# Reading an antibody interface on Dehalobacter pyruvate kinase

An aspartate on a loop of Dehalobacter pyruvate kinase sits cradled by a phenylalanine, a serine and a tyrosine from our starting antibody Fv. Beyond it, the site runs across charged strands to a partly hydrophobic helix.

The target, possibly a single domain of the enzyme: MNGVIDRFEGSVAVVEFDGNNRKNINLTDLPAGIKEGDIVVFNDGKWQLDQNQTARLKAEIDILARDVFE

The starting Fv: VH: QVQLVESGGGVVRPGRSLRLSCAASGFSFFGSIMNWVRQAPGKGLEWVAYINALFDSKYYRDSVKGRFTISRDDSKNTLYLQMNSLRTEDTAVYYCARFLRFFVIKRIGGKVSNVWGLGTTVTVSS VL: DIVMTQSPLSLSVTPGEPASISCRSSQSLVLSDGDNYLDWYLQKPGHSPQLLIYLGSKRASGVPDRFSGSGSGTEYTLKISRVEAEDVGVYYCMQGVQAPYTFGQGTKLEIK

Here is the predicted structure of the unmutated complex.
């Protein structure tokens, strides 16, 4: 199960899942140093940072932002 | 430049199959939700299906579920719609469209543009 | 499914005059982030749809500032401050809250 960190609200992160589903996850349940735009995956009862998918998403956002701003 | 080009439409009898293709250029599917939207002659727009590359997930409108399959080939940067058991009510122009993910829209800052292809026509008649 | 209802379904406007199109949804289009997941599209005759407004009020890239979107919750409005000949076509609202994504019936805009 993958999610994208959308924003932080106090002690929770708002995480976007598939289908515009958003859930609050306690920061204590997330990897240390988690940031907006990070992709997290739930494996073996733990949330883990997906570094490869996070880098892919950030690269695509950079491409799209360049096209929008010209 | 961002472009979407559909192909594979045609005239078929009910019960037959067609496979639509949508060739994308200027972007990868990873940050996008790729959609099929159709428009019957003289009618409005109707969403058909989407695929979310990040989650590797697919969604269909109820009337096509079990008959249509959306898929992608990342090496060819091409989106597909396999349409089986076609019915006369499937007659429409089929558009492929890139919708940006909600998260992406908020992060790219400026104005947003969704990209649509020109459409490919599917006619199902006896 | 979220039902989207547009009014009017047809609109005849003198060039240079304003136009207004309404869209109502069967349930709120506001998500927990406070944003309105309502888009407006224009389909010009013989063309594919093009995005005009996203998130209720934001203009898409290349869209003239005579187009504006407003509203919240279940009621939304697209306004054109001065209609031009190139604005002819069918206008659709669409909800982006949940699949199946749904469109209004369309509003055909013509020049008087």
């Amino acid at each position: 199960m993958n999610g994208v960190i959308d924003r932080f609200e106090g002690s929770v992160a708002v995480v976007e899942f598939d289908g515009n589903n958003r859930k609050n996850i306690n920061l204590t349940d997330l990897p240390a140093g988690i940031k907006e735009g990070d992709i997290v995956v739930f494996n073996d009862g733990k949330w883990q940072l997906d570094q490869n998918q996070t880098a892919r998403l950030k690269a695509e956002i950079d491409i799209l932002a360049r096209d929008v701003f010209e | 430049q961002v472009q979407l080009v559909e192909s594979g439409g045609g005239v078929v009898r009910p019960g037959r199959s067609l496979r639509l293709s949508c060739a994308a250029s200027g972007f990868s599917f990873f940050g996008s939700i790729m959609n099929w939207v159709r428009q019957a002659p003289g009618k409005g727009l109707e969403w058909v299906a989407y695929i979310n590359a990040l989650f590797d997930s697919k969604y269909y409108r109820d009337s096509v579920k079990g008959r249509f399959t959306i898929s992608r080939d990342d090496s060819k940067n091409t989106l597909y719609l396999q349409m089986n058991s076609l019915r006369t009510e499937d007659t429409a122009v089929y558009y492929c469209a890139r919708f940006l993910r909600f998260f992406v829209i908020k992060r790219i800052g400026g104005k947003v543009s969704n990209v649509w292809g020109l459409g490919t026509t599917v006619t199902v008649s006896s | 499914d979220i039902v989207m209802t547009q009014s009017p379904l047809s609109l005849s406007v003198t060039p240079g005059e304003p136009a207004s199109i309404s869209c109502r949804s069967s349930q709120s289009l506001v998500l927990s982030d406070g944003d309105n997941y309502l888009d407006w599209y224009l389909q010009k005759p013989g063309h594919s749809p093009q995005l005009l407004i996203y998130l209720g009020s934001k203009r898409a890239s290349g869209v003239p500032d005579r187009f504006s979107g407003s509203g919240s919750g279940t009621e939304y409005t697209l306004k054109i401050s001065r209609v031009e000949a190139e604005d002819v076509g069918v206008y659709y609202c669409m909800q982006g809250v949940q699949a199946p994504y749904t469109f209004g019936q369309g509003t055909k805009l013509e020049i008087k």

Every structure and binding change here is a computational prediction, not a laboratory observation. Antibody residues carry H: for the heavy chain or L: for the light, and target residues have no prefix. Numbering runs sequentially along each chain. Each round mutates the best design so far, and only improvements carry forward.

## Round 1: H:p.Phe55Glu + H:p.Leu100Val + H:p.Phe102Arg

In CDR-H2, H:Phe55 rests against Asn2, Phe17 and Asp18. In CDR-H3, H:Leu100 grazes Leu64 and H:Phe102 lies on Glu16 and Arg22. Judge this variant: does predicted binding drop?

Yes, it drops. No reliable bound structure emerges, but glutamate near Asp18 and arginine near Arg22 could both replace aromatic packing with repulsion.

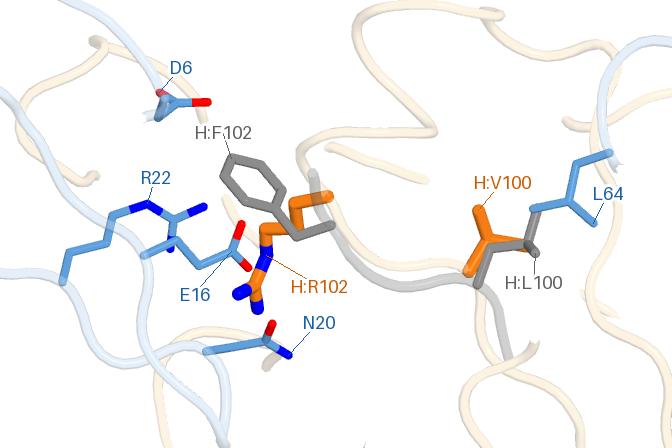
H:p.Phe102Arg + H:p.Leu100Val near Glu16, Arg22 and Leu64, with old side chains gray, new ones orange and target residues blue. In every panel, a dashed line is a polar contact in that particular model; the discussion ignores those that don't recur across predictions.

## Round 2: L:p.Tyr37Phe + L:p.Gly96Thr

L:Tyr37 in CDR-L1 hydrogen-bonds to Arg22, and the backbone of L:Gly96 in CDR-L3 to Asn20. Would you expect this variant to bind less or more avidly?

More avidly, by prediction, so both mutations stay. Without the hydroxyl, L:Phe37 settles against Asn20, while L:Thr96 keeps the backbone bond. L:Asp33 gains a salt bridge to Arg7 but nears Asp6, which loses its bridge to H:Arg107. Threonine may help by stiffening its loop, though neither mutation is tested alone.

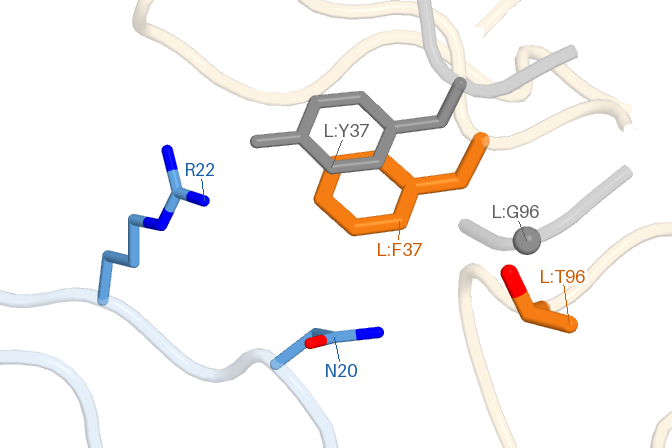
L:p.Tyr37Phe + L:p.Gly96Thr beside Asn20 and Arg22.

## Round 3: H:p.Phe55Leu + L:p.Asp33Tyr

H:Phe55 covers Asn2, Phe17 and Asp18, while L:Asp33 in CDR-L1 pairs with Arg7 and Arg22. Do these mutations weaken or strengthen modelled binding?

They weaken it. Leucine keeps the same neighbours, and tyrosine lies against Arg7, Glu9 and Val14, hydrogen-bonding to Asn24. The cost may come from leucine's smaller surface or from lost salt bridges, including one between H:Lys106 and Asp6.

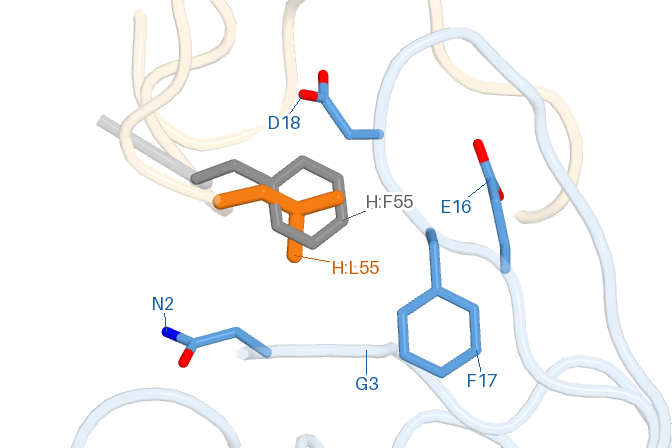
H:p.Phe55Leu with Asn2, Phe17 and Asp18.

## Round 4: H:p.Phe30Leu + H:p.Ile108Tyr

Both positions face the helix: H:Phe30 in CDR-H1 meets Gln53, Arg56 and Leu57, and H:Ile108 in CDR-H3 meets Leu64 and Ala65. Make the call: does computed binding fall?

Yes, it falls. Tyrosine reaches Val68 and bonds to the Leu64 backbone, but leucine loses Gln53, and salt bridges to Glu16 and Asp6 disappear. The bulkier tyrosine may displace CDR-H3.

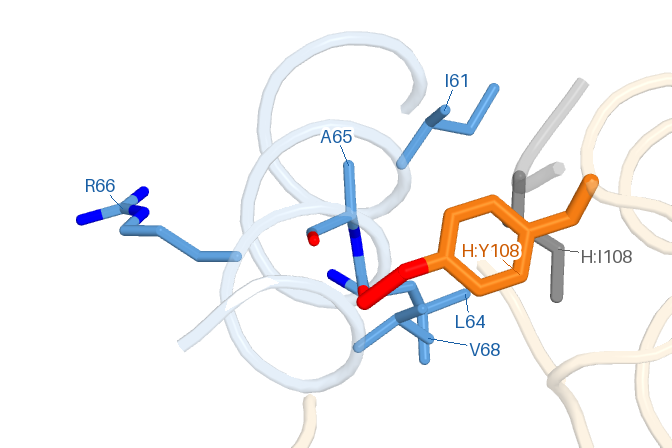
H:p.Ile108Tyr against Leu64, Ala65 and Val68.

## Round 5: H:p.Phe27Pro + L:p.Asp33Tyr

H:Phe27 in CDR-H1 only brushes Glu60, and L:Asp33 bridges Arg7 and Arg22. Can you tell whether this variant is predicted to bind less or more avidly?

About equally, so it is set aside. Proline contacts Ile63 and Leu64, while tyrosine meets Arg7, Val14, Arg22 and Asn24. Either proline's packing offsets the lost bridges, or the tyrosine costs little and H:p.Phe55Leu accounts for round 3.

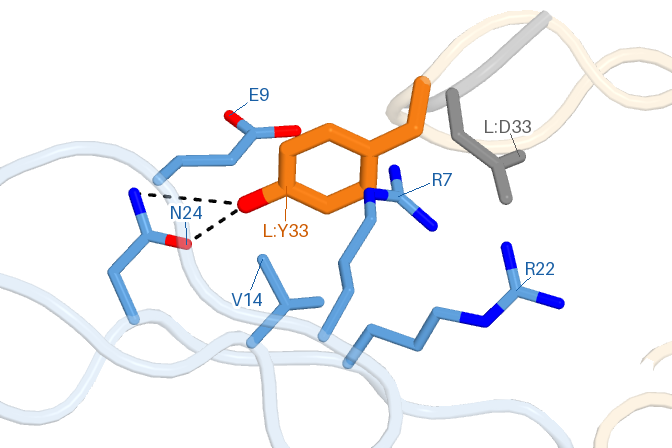
L:p.Asp33Tyr among Arg7, Val14, Arg22 and Asn24.

## Round 6: H:p.Phe55Gln + H:p.Arg107Ile + H:p.Ile108Trp

H:Arg107 in CDR-H3 bonds to the Asp6 backbone, pairs with Glu36 and leans on Ile61. H:Phe55 sits by Phe17, and H:Ile108 on Leu64 and Ala65. Does this trio weaken or strengthen predicted binding?

It weakens it greatly. With no dependable placement of the antibody, contacts cannot explain why, though disturbing CDR-H2 and CDR-H3 together may remove too much support.

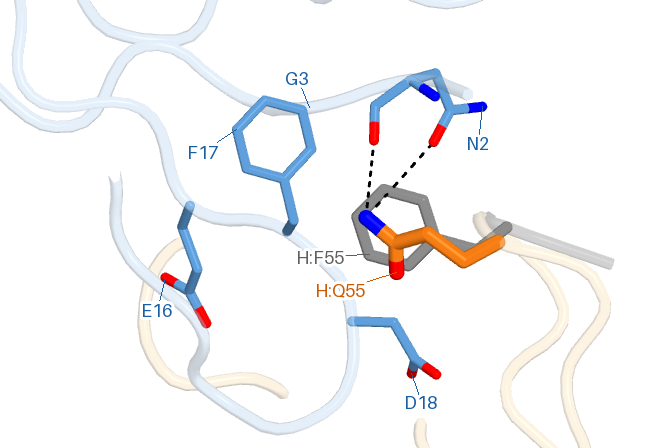
H:p.Phe55Gln near Asn2, Phe17 and Asp18.

## Round 7: H:p.Phe30Glu + H:p.Asn52Arg + H:p.Leu100Phe

H:Phe30 lies along Gln53, Arg56 and Leu57. H:Asn52 in CDR-H2 just reaches Asp18, and H:Leu100 skims Leu64. Judge the combination: does modelled binding drop?

Yes, steeply. The bound arrangement is uncertain, but putting a carboxylate against hydrophobic Leu57 is one plausible penalty.

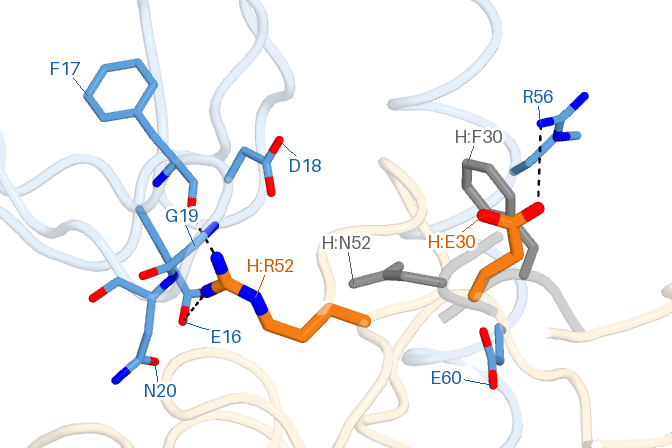
H:p.Phe30Glu + H:p.Asn52Arg with Asp18, Arg56 and Glu60.

## Round 8: L:p.Leu31Asp + L:p.Asp35Asn + L:p.Val97Leu

In CDR-L1, L:Leu31 touches Asn20 and Arg22, while L:Asp35 has no lasting partner. The backbone of L:Val97 in CDR-L3 bonds to Asn20. Would you expect less or more avid binding?

More avid, the model says, and all three carry forward. L:Asp31 forms a salt bridge with Arg22, L:Asn35 grazes that arginine, and L:Leu97 keeps the backbone bond. Elsewhere, H:Phe30 gains Ile39 and H:Tyr59 loses its bond to Asp18. The new charge pair is a likely contributor, although it is not isolated.

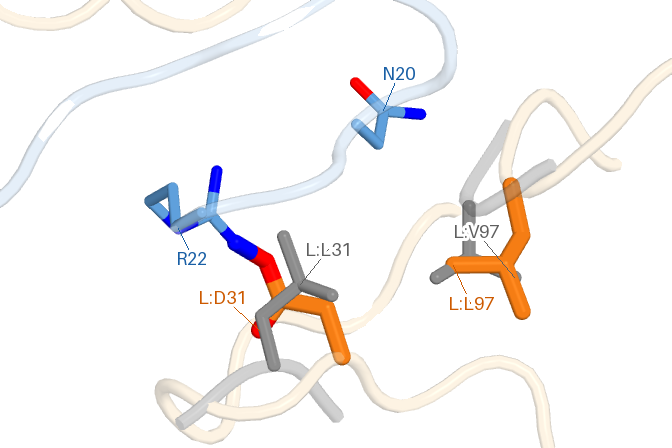
L:p.Val97Leu + L:p.Leu31Asp beside Asn20 and Arg22.

## Round 9: H:p.Phe27Arg + H:p.Arg101Asp

H:Phe27 hardly reaches Glu60, whereas H:Arg101 in CDR-H3 makes a salt bridge with Glu16. Does this pair weaken or strengthen computed binding?

It strengthens it greatly, and both mutations stay. H:Arg27 lies on Ile63 and pairs with Asp67, suiting arginine's long stem and charged tip. H:Asp101 sits near the like-charged Asp18, so its own contacts explain no benefit. However, H:Tyr50 now bonds to Asp18, H:Leu54 reaches Leu57 and H:Phe55 reaches Val4, suggesting a better-seated CDR-H2.

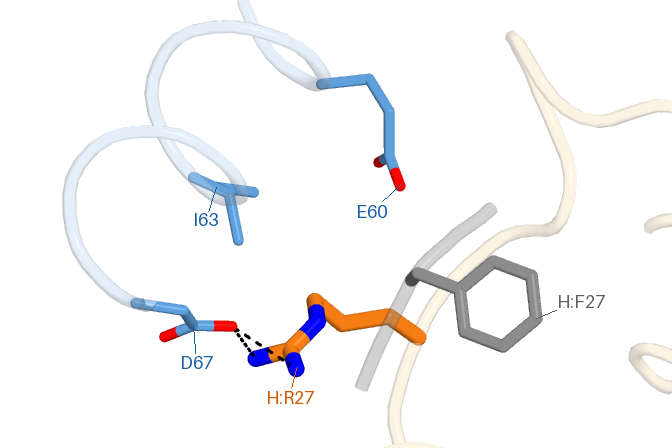
H:p.Phe27Arg with Glu60, Ile63 and Asp67.

## Round 10: H:p.Phe102Pro + H:p.Lys106Arg

H:Phe102 now only skims Glu16, Asn20 and Arg22. Further along CDR-H3, H:Lys106 bridges Asp6 and Glu16, close to Arg22. Weigh this variant: does predicted binding drop?

No, it holds about steady, and the best design so far is unchanged. Arginine keeps both bridges and proline brushes Asn20, so little seems to be gained or lost.

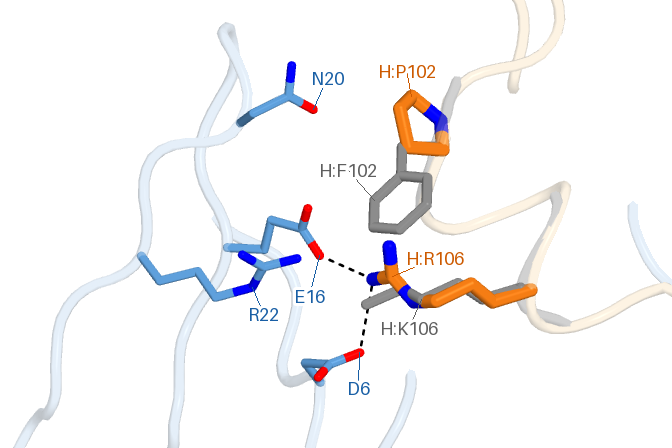
H:p.Lys106Arg + H:p.Phe102Pro near Asp6, Glu16, Asn20 and Arg22.

## Round 11: H:p.Phe30His + H:p.Phe55Gly + H:p.Ser57Ala

H:Phe30 contacts Ile39 and the helix, H:Phe55 spans Asn2 to Val4 and Glu16 to Asp18, and nearby H:Ser57 bonds to Asp18. Is the variant predicted to bind less or more avidly?

Far less avidly. Histidine merely grazes Glu60, glycine holds nothing steadily, and alanine scarcely meets Asp18, which also loses its bond to H:Tyr50. Stripping both aromatic packing and hydrogen bonds probably explains the size of the loss.

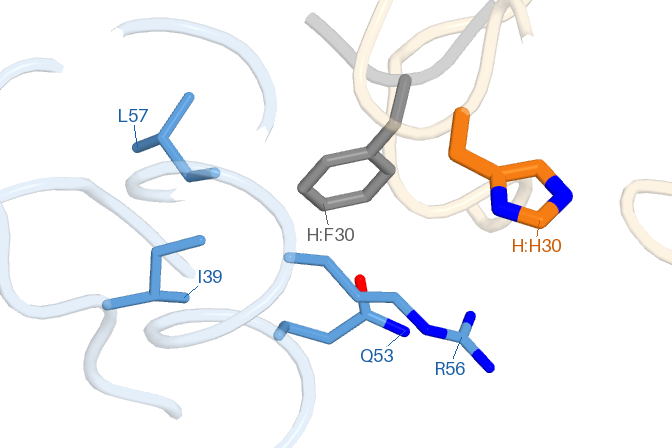
H:p.Phe30His with Ile39, Gln53, Arg56 and Leu57.

## Round 12: H:p.Ile108Trp + H:p.Gly109Met

H:Ile108 rests on Leu64 and Ala65, and its neighbour H:Gly109 brushes Phe69. Do larger side chains weaken or strengthen modelled binding?

They weaken it. Tryptophan adds Val68 and a bond to the Leu64 backbone, while methionine finds no stable partner. H:Val104 loses Ile61 and H:Phe55 loses Asn2. As in round 4, a large ring here may gain local contacts at the expense of the wider fit.

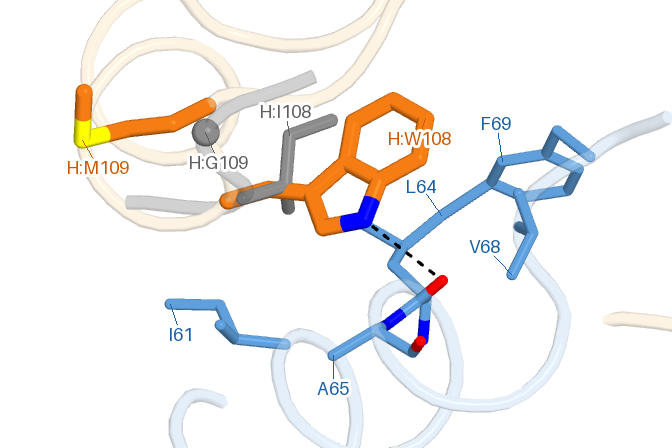
H:p.Ile108Trp + H:p.Gly109Met along Leu64, Ala65, Val68 and Phe69.

## Round 13: H:p.Tyr50Arg + H:p.Val104Leu + L:p.Phe37Ser

H:Tyr50 in CDR-H2 bonds to Asp18, H:Val104 in CDR-H3 touches Ile61, and L:Phe37 lies against Asn20. Judge this set: does computed binding fall?

Yes, sharply. Arginine hardly reaches Asp18 despite its opposite charge, serine nearly leaves Asn20, and leucine shifts to Glu60. New hydrogen bonds form to Glu60 and Gln53, but H:Arg27 loses Asp67 and H:Phe30 loses Gln53 and Arg56, suggesting a poorer seat on the helix.

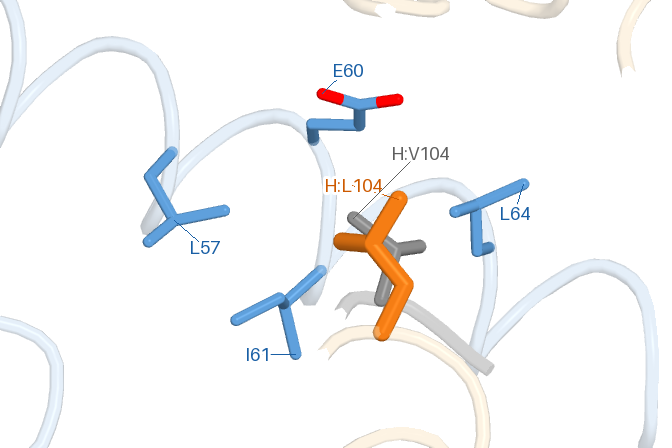
H:p.Val104Leu among Leu57, Glu60, Ile61 and Leu64.

## Round 14: H:p.Arg107Ser + H:p.Gly110Arg

H:Arg107 bridges Asp6 and Glu36 and leans on Ile61. In the same loop, H:Gly110 skims Val68. Would you expect less or more avid binding?

About equally avid, by prediction, so neither mutation is kept. Serine retains only Ile61, while H:Arg110 bonds to the Leu64 and Asp67 backbones and rests on Ala65. These helix contacts may compensate for the lost bridges.

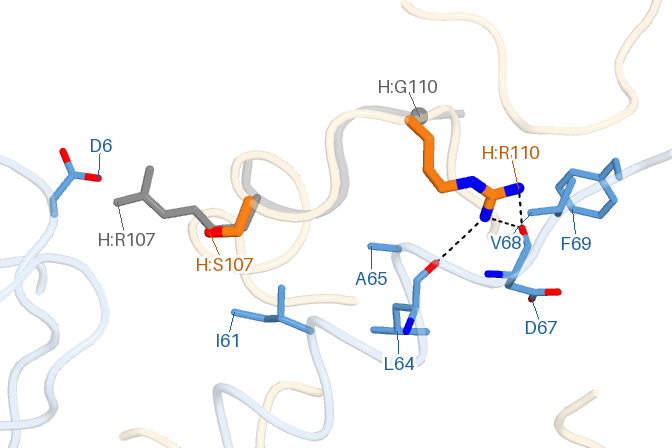
H:p.Arg107Ser + H:p.Gly110Arg with Asp6, Ile61, Leu64 and Asp67.

## Round 15: H:p.Ser57Tyr + H:p.Lys106Tyr

H:Ser57 hydrogen-bonds to Asp18, and H:Lys106 pairs with Asp6 and Glu16. Do the tyrosines weaken or strengthen predicted binding?

They weaken it. H:Tyr57 touches Asp18 without the hydrogen bond, and H:Tyr106 makes no lasting contact. Together with round 10, this suggests that the acidic pair prefers a cation, though the serine's loss may also matter.

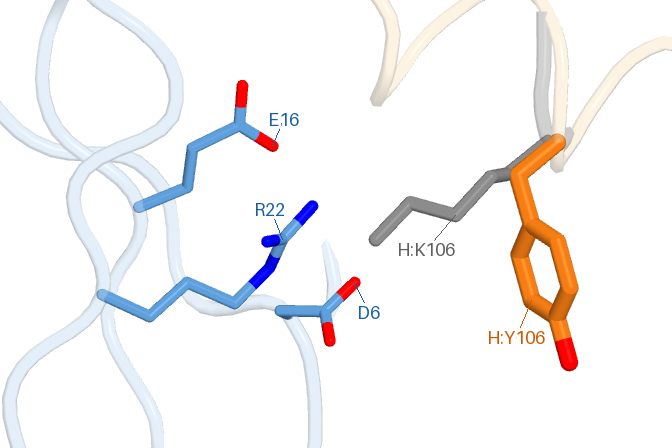
H:p.Lys106Tyr near Asp6, Glu16 and Arg22.

## Round 16: H:p.Arg27Thr + L:p.Asp31Ile

H:Arg27 engages Ile63 and Asp67, while L:Asp31 pairs with Arg22. Make the call: does modelled binding drop?

Yes, it drops. Threonine only brushes Glu60, isoleucine has no steady partner, and L:Asp33 loses its bridge to Arg7. The missing charge pairs are the likely cause.

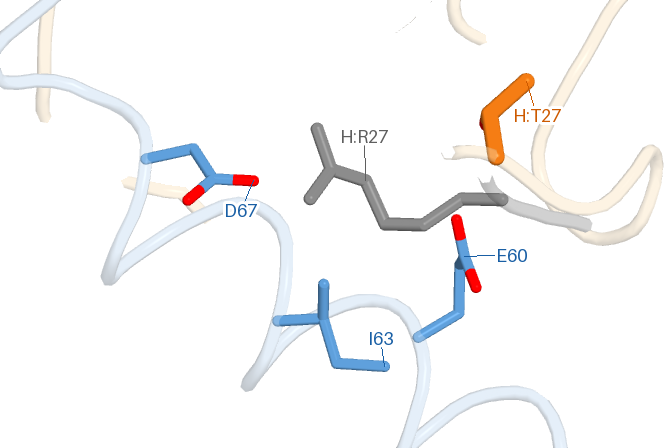
H:p.Arg27Thr with Glu60, Ile63 and Asp67.

## What this target wants from a binder

The best design overall comes from round 9 and is predicted to bind far better than the start. It carries H:p.Phe27Arg + H:p.Arg101Asp + L:p.Leu31Asp + L:p.Asp35Asn + L:p.Tyr37Phe + L:p.Gly96Thr + L:p.Val97Leu, and its interface is modelled with confidence.

Its sequence: VH: QVQLVESGGGVVRPGRSLRLSCAASGRSFFGSIMNWVRQAPGKGLEWVAYINALFDSKYYRDSVKGRFTISRDDSKNTLYLQMNSLRTEDTAVYYCARFLDFFVIKRIGGKVSNVWGLGTTVTVSS VL: DIVMTQSPLSLSVTPGEPASISCRSSQSLVDSDGNNFLDWYLQKPGHSPQLLIYLGSKRASGVPDRFSGSGSGTEYTLKISRVEAEDVGVYYCMQTLQAPYTFGQGTKLEIK

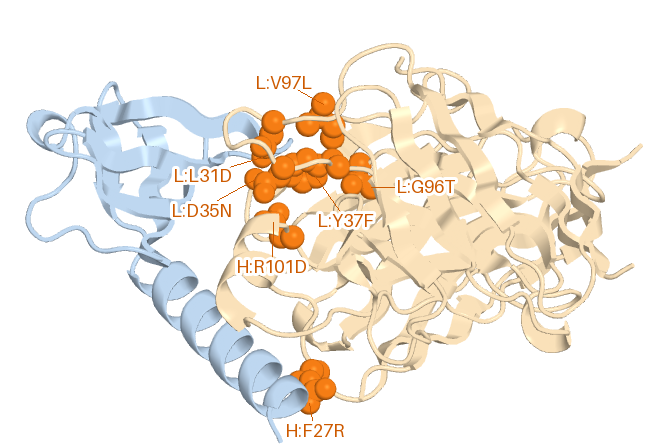
The whole final complex, with the target pale blue, the binder pale orange and side chains that differ from the start as orange spheres.

Because the mutations come in groups, preferences at single positions remain inferences. The predictions favor phenylalanines at H:30, against Ile39 and the helix, and at H:55, across the strands by Phe17. Compact hydrophobic residues suit H:104 and H:108. H:Phe103 sits among Val4, Gly37, Leu57 and Ile61 but is never varied.

Around that packing, they favor matched charges: arginine at H:27 for Asp67, lysine or arginine at H:106 for Asp6 and Glu16, and aspartate at L:31 for Arg22. Asp18 takes hydrogen bonds from neutral H:Tyr50, H:Asn52 and H:Ser57, while Asn20 meets L:Phe37 and the CDR-L3 backbone. The salt bridges of L:Asp33 and H:Arg107 appear replaceable when other contacts are gained.

The predictions argue against shrinking or charging the rings at H:30 and H:55, placing large aromatics at H:108, or stripping the hydrogen bonds from Asp18. They tend to reward a new contact only when the rest of the interface stays well seated.